User: The target is a putative pterin-4-alpha-carbinolamine dehydratase from Bacteroidota: MKKLTTNEITEALKNLSGWALKDDMIEKTFTFGDFKEAFATMTHIAFECEKQNHHPNWENVYNSLTIKLSTHDADGVTQKDVDLAKSIDEIVG

The starting design is a 65-residue minibinder: MIRIRMEDGYLYLRANGKELVIPAYSKSFKETFEAMLAFLESVYDEDDEDLKAMIEILKELIKNQ

Here is the predicted structure of the unmutated complex.
């Protein structure tokens, strides 16, 4: 799996909303109306992560969900991270 | 306040001053949801609407697995 350069990541992020490159990861924080909405959405995201066999580090506190993506084997961000980020955006809407 | 964290292949669920830590991806979704449900019931508080909502969602997910 190929590690993307900073320029490649920056270009990919133009096609996404609200994802930022930080510490060799791409990161986004989502805010929901309440905890119930956040948790229900997390379960949908979890099924998608399993489908793609690619899993983020993430943390939910009440109505907030922070998702961080990278690929350990590449020691950085790869196209798998960008693809999952896109799927997550589509799930959350 | 409920906190859910997924890091390094482990799920951390904190509620009502206690914490469940289980391996995330070595179990089926049904087994994971069942462990989370059992934990939440053990710390159940009928006045905690978020905890009750989480329990309801988990029961539905388990039923559909």
């Amino acid at each position: 799996m190929k590690k993307l350069t900073t320029n490649e990541i920056t270009e990919a992020l133009k096609n996404l909303s609200g994802w930022a490159l930080k510490d060799d990861m791409i990161e986004k924080t989502f805010t929901f109306g309440d905890f119930k909405e956040a948790f229900a959405t997390m379960t949908h995201i979890a099924f998608e992560c399993e489908k793609q066999n690619h899993h983020p580090n993430w943390e939910n506190v009440y109505n907030s969900l922070t998702i961080k993506l990278s690929t350990h084997d590449a020691d950085g961000v790869t196209q798998k991270d960008v693809d999952l980020a896109k799927s997550i955006d589509e799930i959350v809407g | 306040m409920i906190r859910i964290r997924m890091e390094d292949g482990y799920l951390y669920l904190r509620a009502n001053g206690k914490e469940l830590v289980i391996p995330a991806y070595s179990k089926s979704f049904k087994e994971t949801f069942e462990a989370m449900l059992a934990f939440l019931e053990s710390v159940y508080d009928e006045d905690d609407e978020d905890l009750k909502a989480m329990i309801e969602i988990l029961k539905e997910l388990i039923k559909n697995q």

How does it sit?

Expert: Every structure and outcome here is predicted, with no binding measurements involved. The binder's first strand pairs with a target strand, I4 and M6 making backbone hydrogen bonds to target N60 and W58. Its two helices cover a hydrophobic face around target F35, F39 and F47. Each candidate mutates the template, meaning the best binder so far.

User: With M54R, I57L and Q65R, would binding remain the same?

Expert: No, it is predicted to fall sharply. Binder M54 and I57 originally cover target F35, F39 and A40, while Q65 grazes target F47. The candidate cannot be placed reliably. Burying arginine among aromatic rings may be the cause.

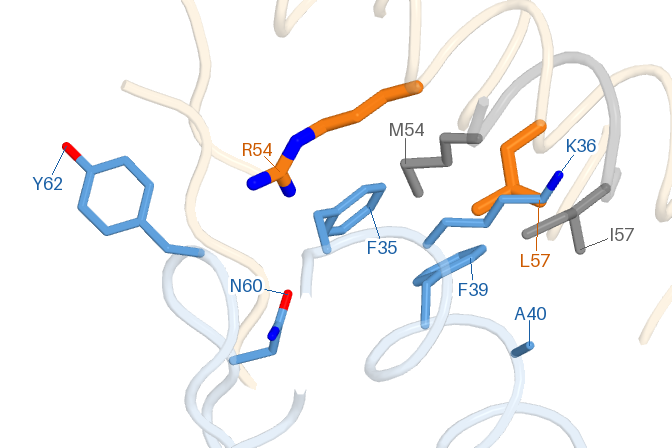
M54R and I57L near target F35, F39 and A40, with old side chains gray, new ones orange and target residues blue. These views use one predicted model apiece and draw its polar contacts as dashes; the discussion ignores those that don't recur across predictions.

User: Does I2A with R5D lose or gain affinity?

Expert: It loses much predicted affinity. Alanine only brushes target F35, where isoleucine rests, and binder I4 and R3 lose target F35 and V61 respectively. Aspartate adds a hydrogen bond to target N60's backbone but lies against target E59, where like charges probably repel.

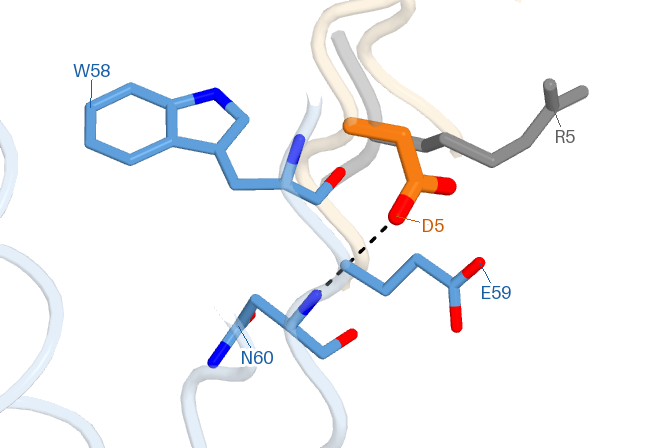
R5D beside target W58, E59 and N60.

User: Are E7S, F33M and D50P likely to make the binder stickier?

Expert: No, it is predicted to be less sticky. Binder position 7 still skims target N57 and position 50 still meets target F35, but methionine drops phenylalanine's contact with target F47. Losing that aromatic pairing may matter.

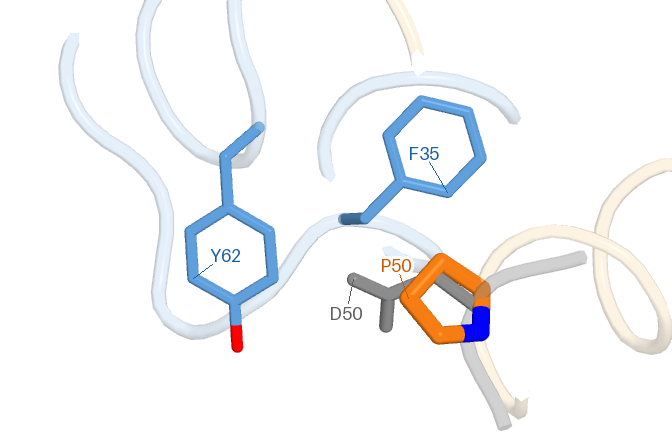
D50P near target F35 and Y62.

User: Is the I2L, M6Y and D50M candidate worth pursuing?

Expert: No, its modelled binding is worse. Leucine keeps target F35, tyrosine adds target H55, methionine adds target Y62, and binder R3 gains a salt bridge to target E59. However, binder Y25 loses target H55, so the new tyrosine may merely displace a neighbour.

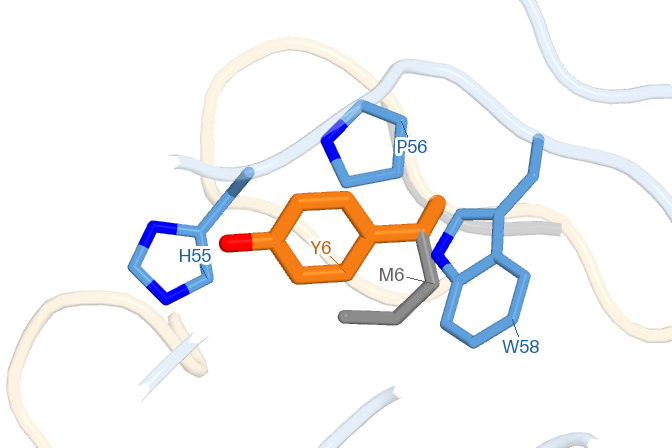
M6Y beside target H55, P56 and W58.

User: Is M1V with L61F an improvement on the template?

Expert: No, a predicted step backward. Valine loosens the contact with target V61. Phenylalanine keeps target F47 but loses target T43, and binder F33 comes off target F47, suggesting crowding.

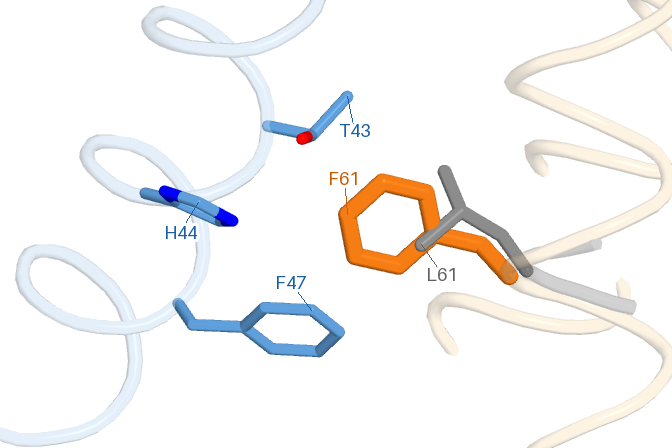
L61F near target T43, H44 and F47.

User: Would R3M, E7G and A53F leave binding unchanged?

Expert: No, computed binding drops steeply. The mutated positions keep their contacts with target V61, N57 and K36, but binder M36 loses target F39 and binder I57 loses target A40. The bulkier residue 53 might prop the helices away, and glycine might loosen the strand.

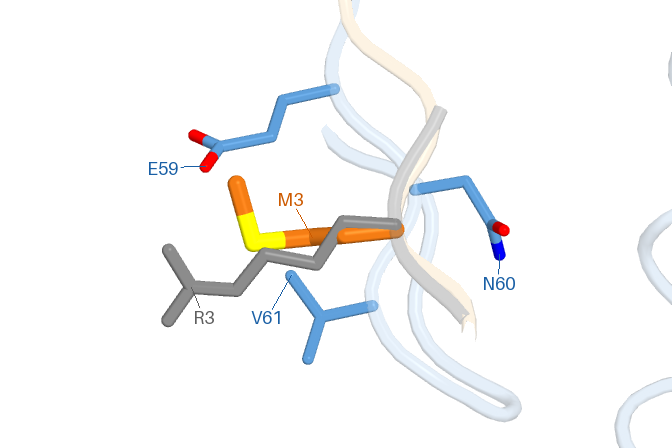
R3M beside target E59, N60 and V61.

User: Does affinity rise or fall with L37E and I57E?

Expert: It is predicted to fall. Binder position 37 has no stable target contact either way. Glutamate at 57 keeps target F39 but loses target A40, and its charge probably suits this nonpolar patch poorly.

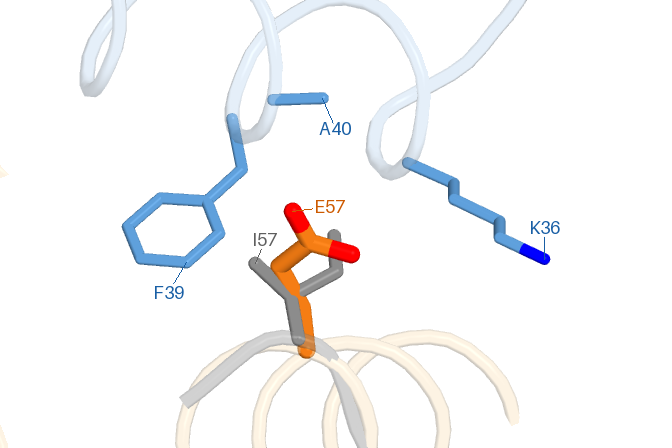
I57E near target K36, F39 and A40.

User: Should I4M with E56Q make the binder stickier?

Expert: No, less sticky is the prediction. Methionine preserves the backbone bond and the contacts with target F39 and M42 but misses target F35, which branched isoleucine may fit better. Binder position 56 stays off the interface.

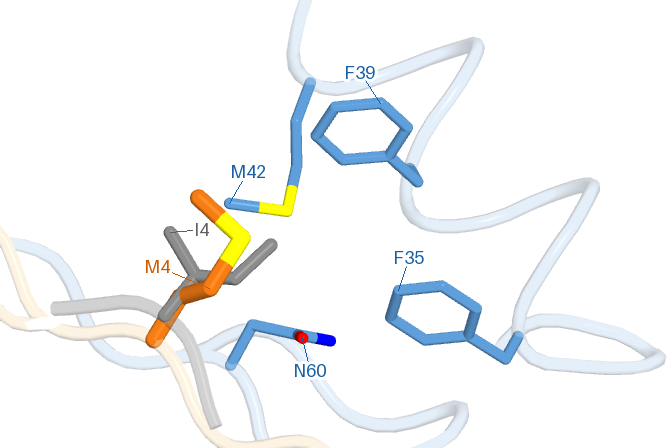
I4M among target F35, F39, M42 and N60.

User: Is F29L with I57N worth pursuing?

Expert: No, it is expected to bind worse. Leucine retains phenylalanine's contacts with target A46, F47 and E50. Polar asparagine gives up target A40, making it the likelier cause.

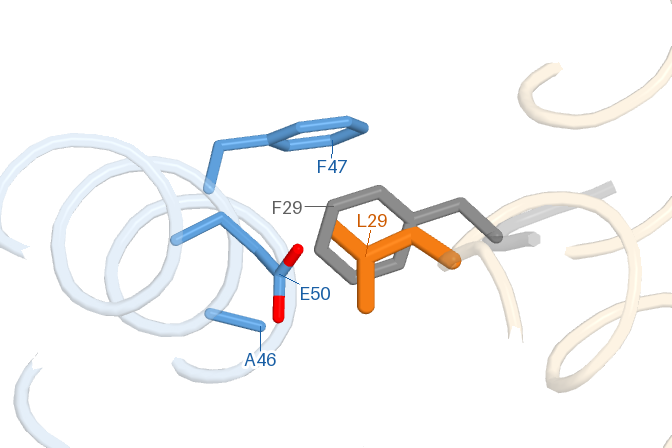
F29L against target A46, F47 and E50.

User: Does M6Q with F29L improve on the template?

Expert: Yes, it is a predicted improvement and becomes the template. Glutamine keeps methionine's packing and backbone bond with target W58 and adds a hydrogen bond to target P56's backbone. Leucine again retains the old contacts. The added bond plausibly helps, though neither mutation appears alone.

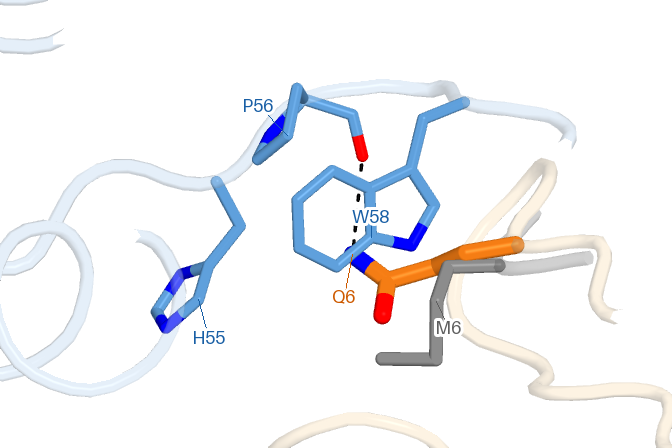
M6Q beside target H55, P56 and W58.

User: If I2F and Q6W were the only differences from this template, would binding stay the same?

Expert: No, a large decrease is predicted. Phenylalanine still meets target F35, but tryptophan forfeits the bond to target P56. Binder Y25 also loses target H55, perhaps through crowding, although binder D8 gains a hydrogen bond to target N57.

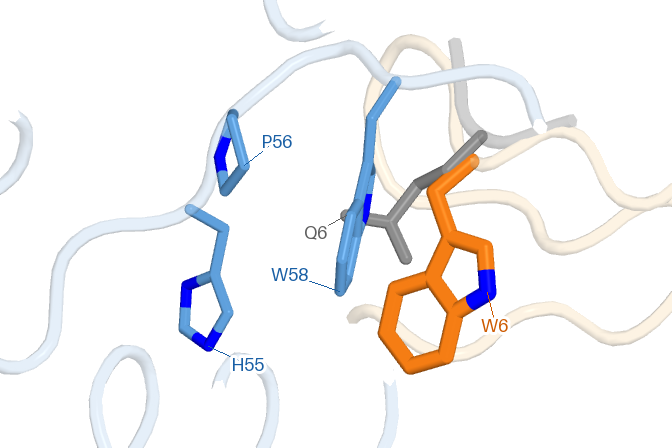
Q6W beside target H55, P56 and W58.

User: Does Y25G with S28T lose or gain affinity?

Expert: Neither, as predicted affinity is about level, so the template stays. Glycine removes the contact with target H55, which therefore seems dispensable. Binder position 28 has no lasting contact before or after.

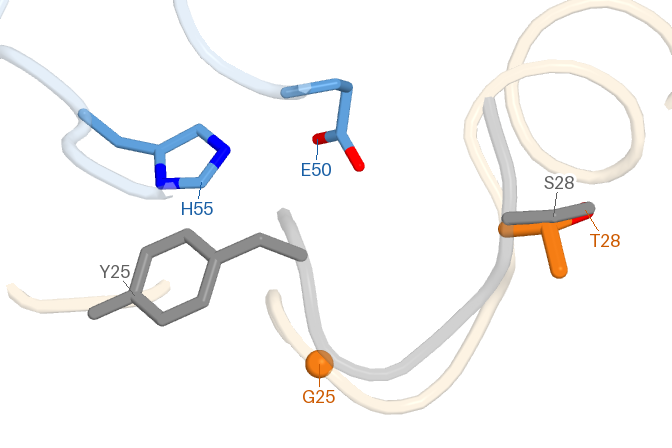
Y25G and S28T with target E50 and H55.

User: Are L29M and L61Y likely to add stickiness?

Expert: No, they are predicted to reduce it. Methionine keeps leucine's partners. Tyrosine gains hydrogen bonds to target T43 and H44, but both it and binder Q65 lose target F47. Polar bonds may not repay uncovering that ring.

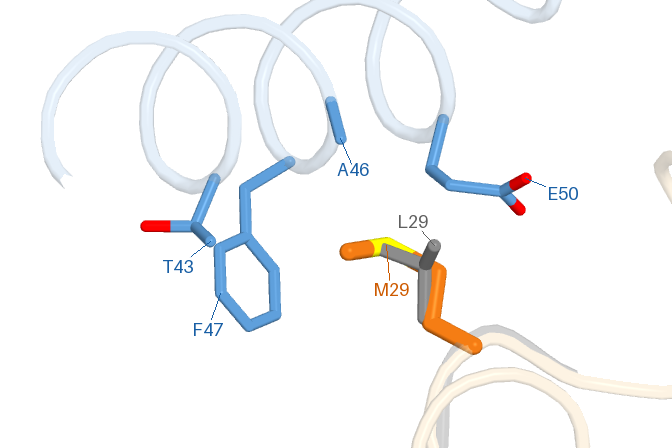
L29M near target T43, A46, F47 and E50.

User: Is L29M worth pursuing alongside I57S?

Expert: No, modelled binding is worse. Methionine again holds the same contacts, while serine loses target A40 and binder L61 slips off target F47. Serine is probably too small and polar here, though methionine could share the blame.

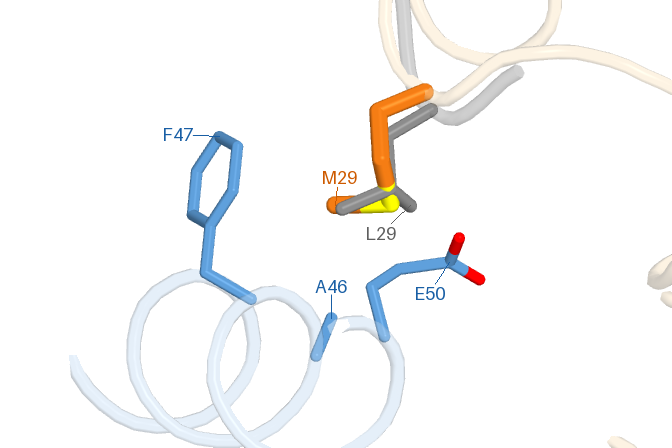
L29M against target A46, F47 and E50.

User: Is I2V with I57N an improvement?

Expert: No, it is predicted to be a large step backward. Valine still touches target F35, though with less hydrophobic surface to offer, and asparagine again loses target A40. Both may thin the packing along that target helix.

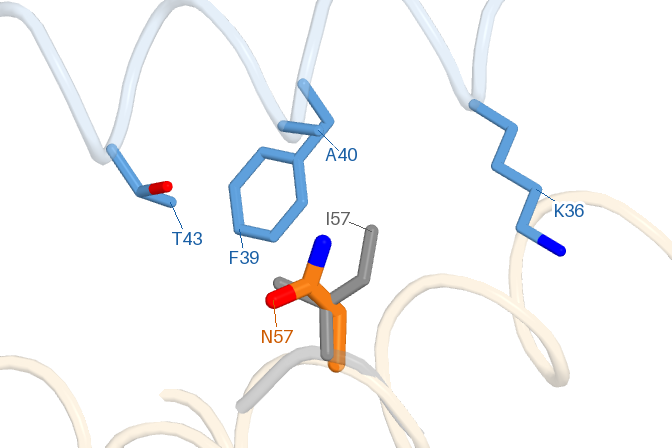
I57N near target K36, F39, A40 and T43.

User: With M1Q, L61A and K63A, would binding remain the same?

Expert: No, it is predicted to increase, and all three enter the template. Glutamine grazes target Y62 as well as V61, and binder position 63 stays off the interface. Binder A61 releases target T43 but keeps target F47. The contacts don't explain the gain, though alanine generally favors helices.

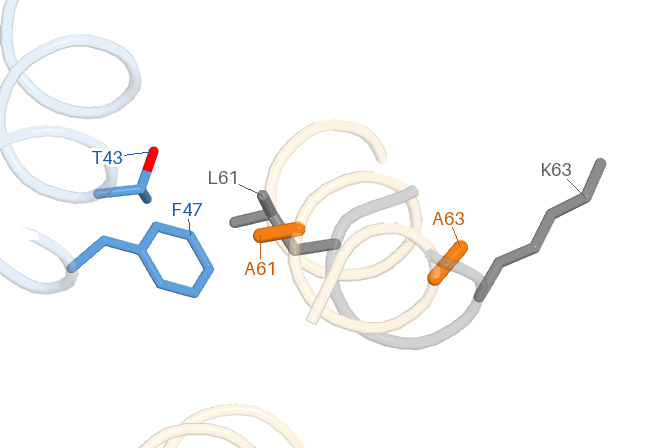
L61A and K63A with target T43 and F47.

User: Does Q1L with I2V lose or gain affinity?

Expert: It loses heavily in predicted affinity. Leucine settles against target Y62 and valine retains target F35, but binder R3 loses target V61. The start of the strand may sit less well.

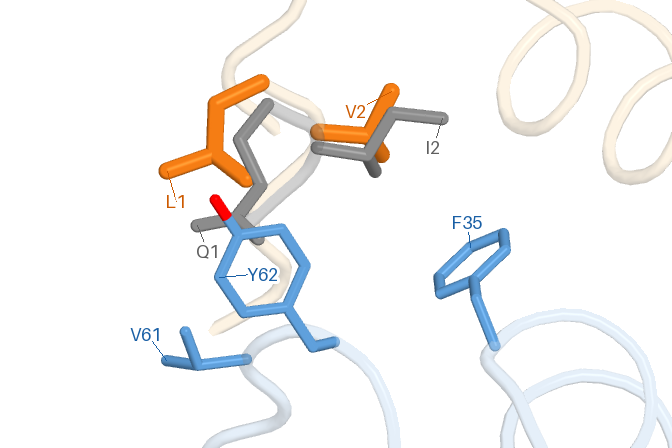
Q1L and I2V near target F35, V61 and Y62.

User: Are E7I and S26Q likely to make the binder stickier?

Expert: Yes, it is predicted to be stickier, and both join the template. Isoleucine touches target N57 more lightly than glutamate does in the template, and binder position 26 has no stable contact either way. Contacts leave this unexplained, though isoleucine's preference for strands might help.

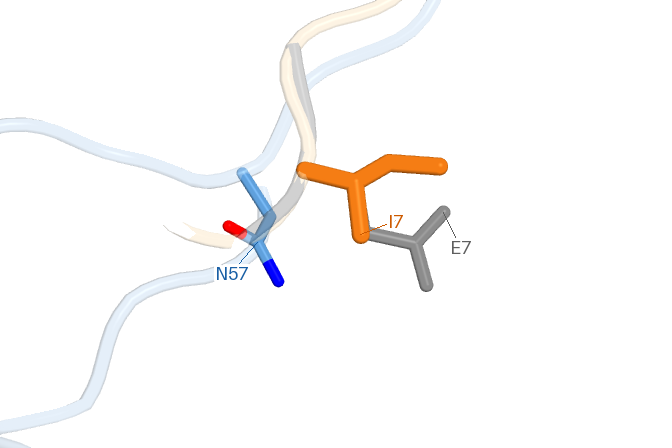
E7I beside target N57.

User: Which design is best overall?

Expert: The one carrying M1Q, M6Q, E7I, S26Q, F29L, L61A and K63A, which has a confidently modelled interface and is predicted to be far better than the start: QIRIRQIDGYLYLRANGKELVIPAYQKSLKETFEAMLAFLESVYDEDDEDLKAMIEILKEAIANQ

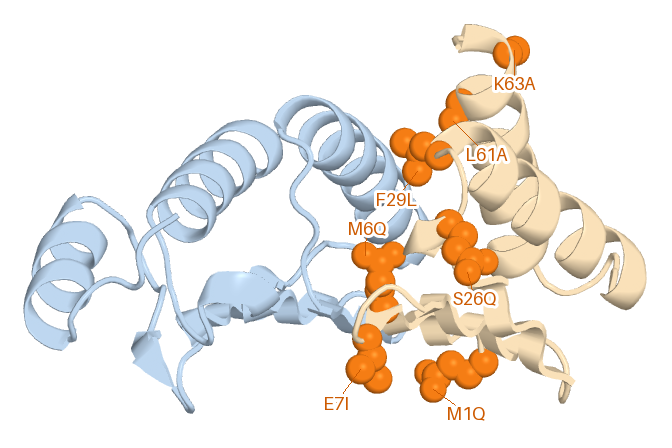
The final complex, with the target pale blue, the binder pale orange and mutated side chains as orange spheres.

User: What does this target want from a binder?

Expert: The predictions favor a paired strand beside closely fitted hydrophobic helices, although grouped mutations make each preference an inference.

Along the strand, they favor backbone bonds from binder positions 4 and 6 to target N60 and W58, with isoleucines at 2 and 4 covering target F35, F39 and M42. Binder position 6 suits glutamine, which reaches target P56's backbone, and position 5 suits arginine beside target E59.

On the helices, binder M54 and I57 supply nonpolar cover for target F35, F39 and A40, while binder L29, F33 and the small A61 surround target F47.

The predictions discourage charged or polar residues at binder position 57, arginine at 54, aromatic bulk at 6, 53 or 61, and replacing I2 even with similar side chains. Extra contacts seem to offer little when they displace existing packing.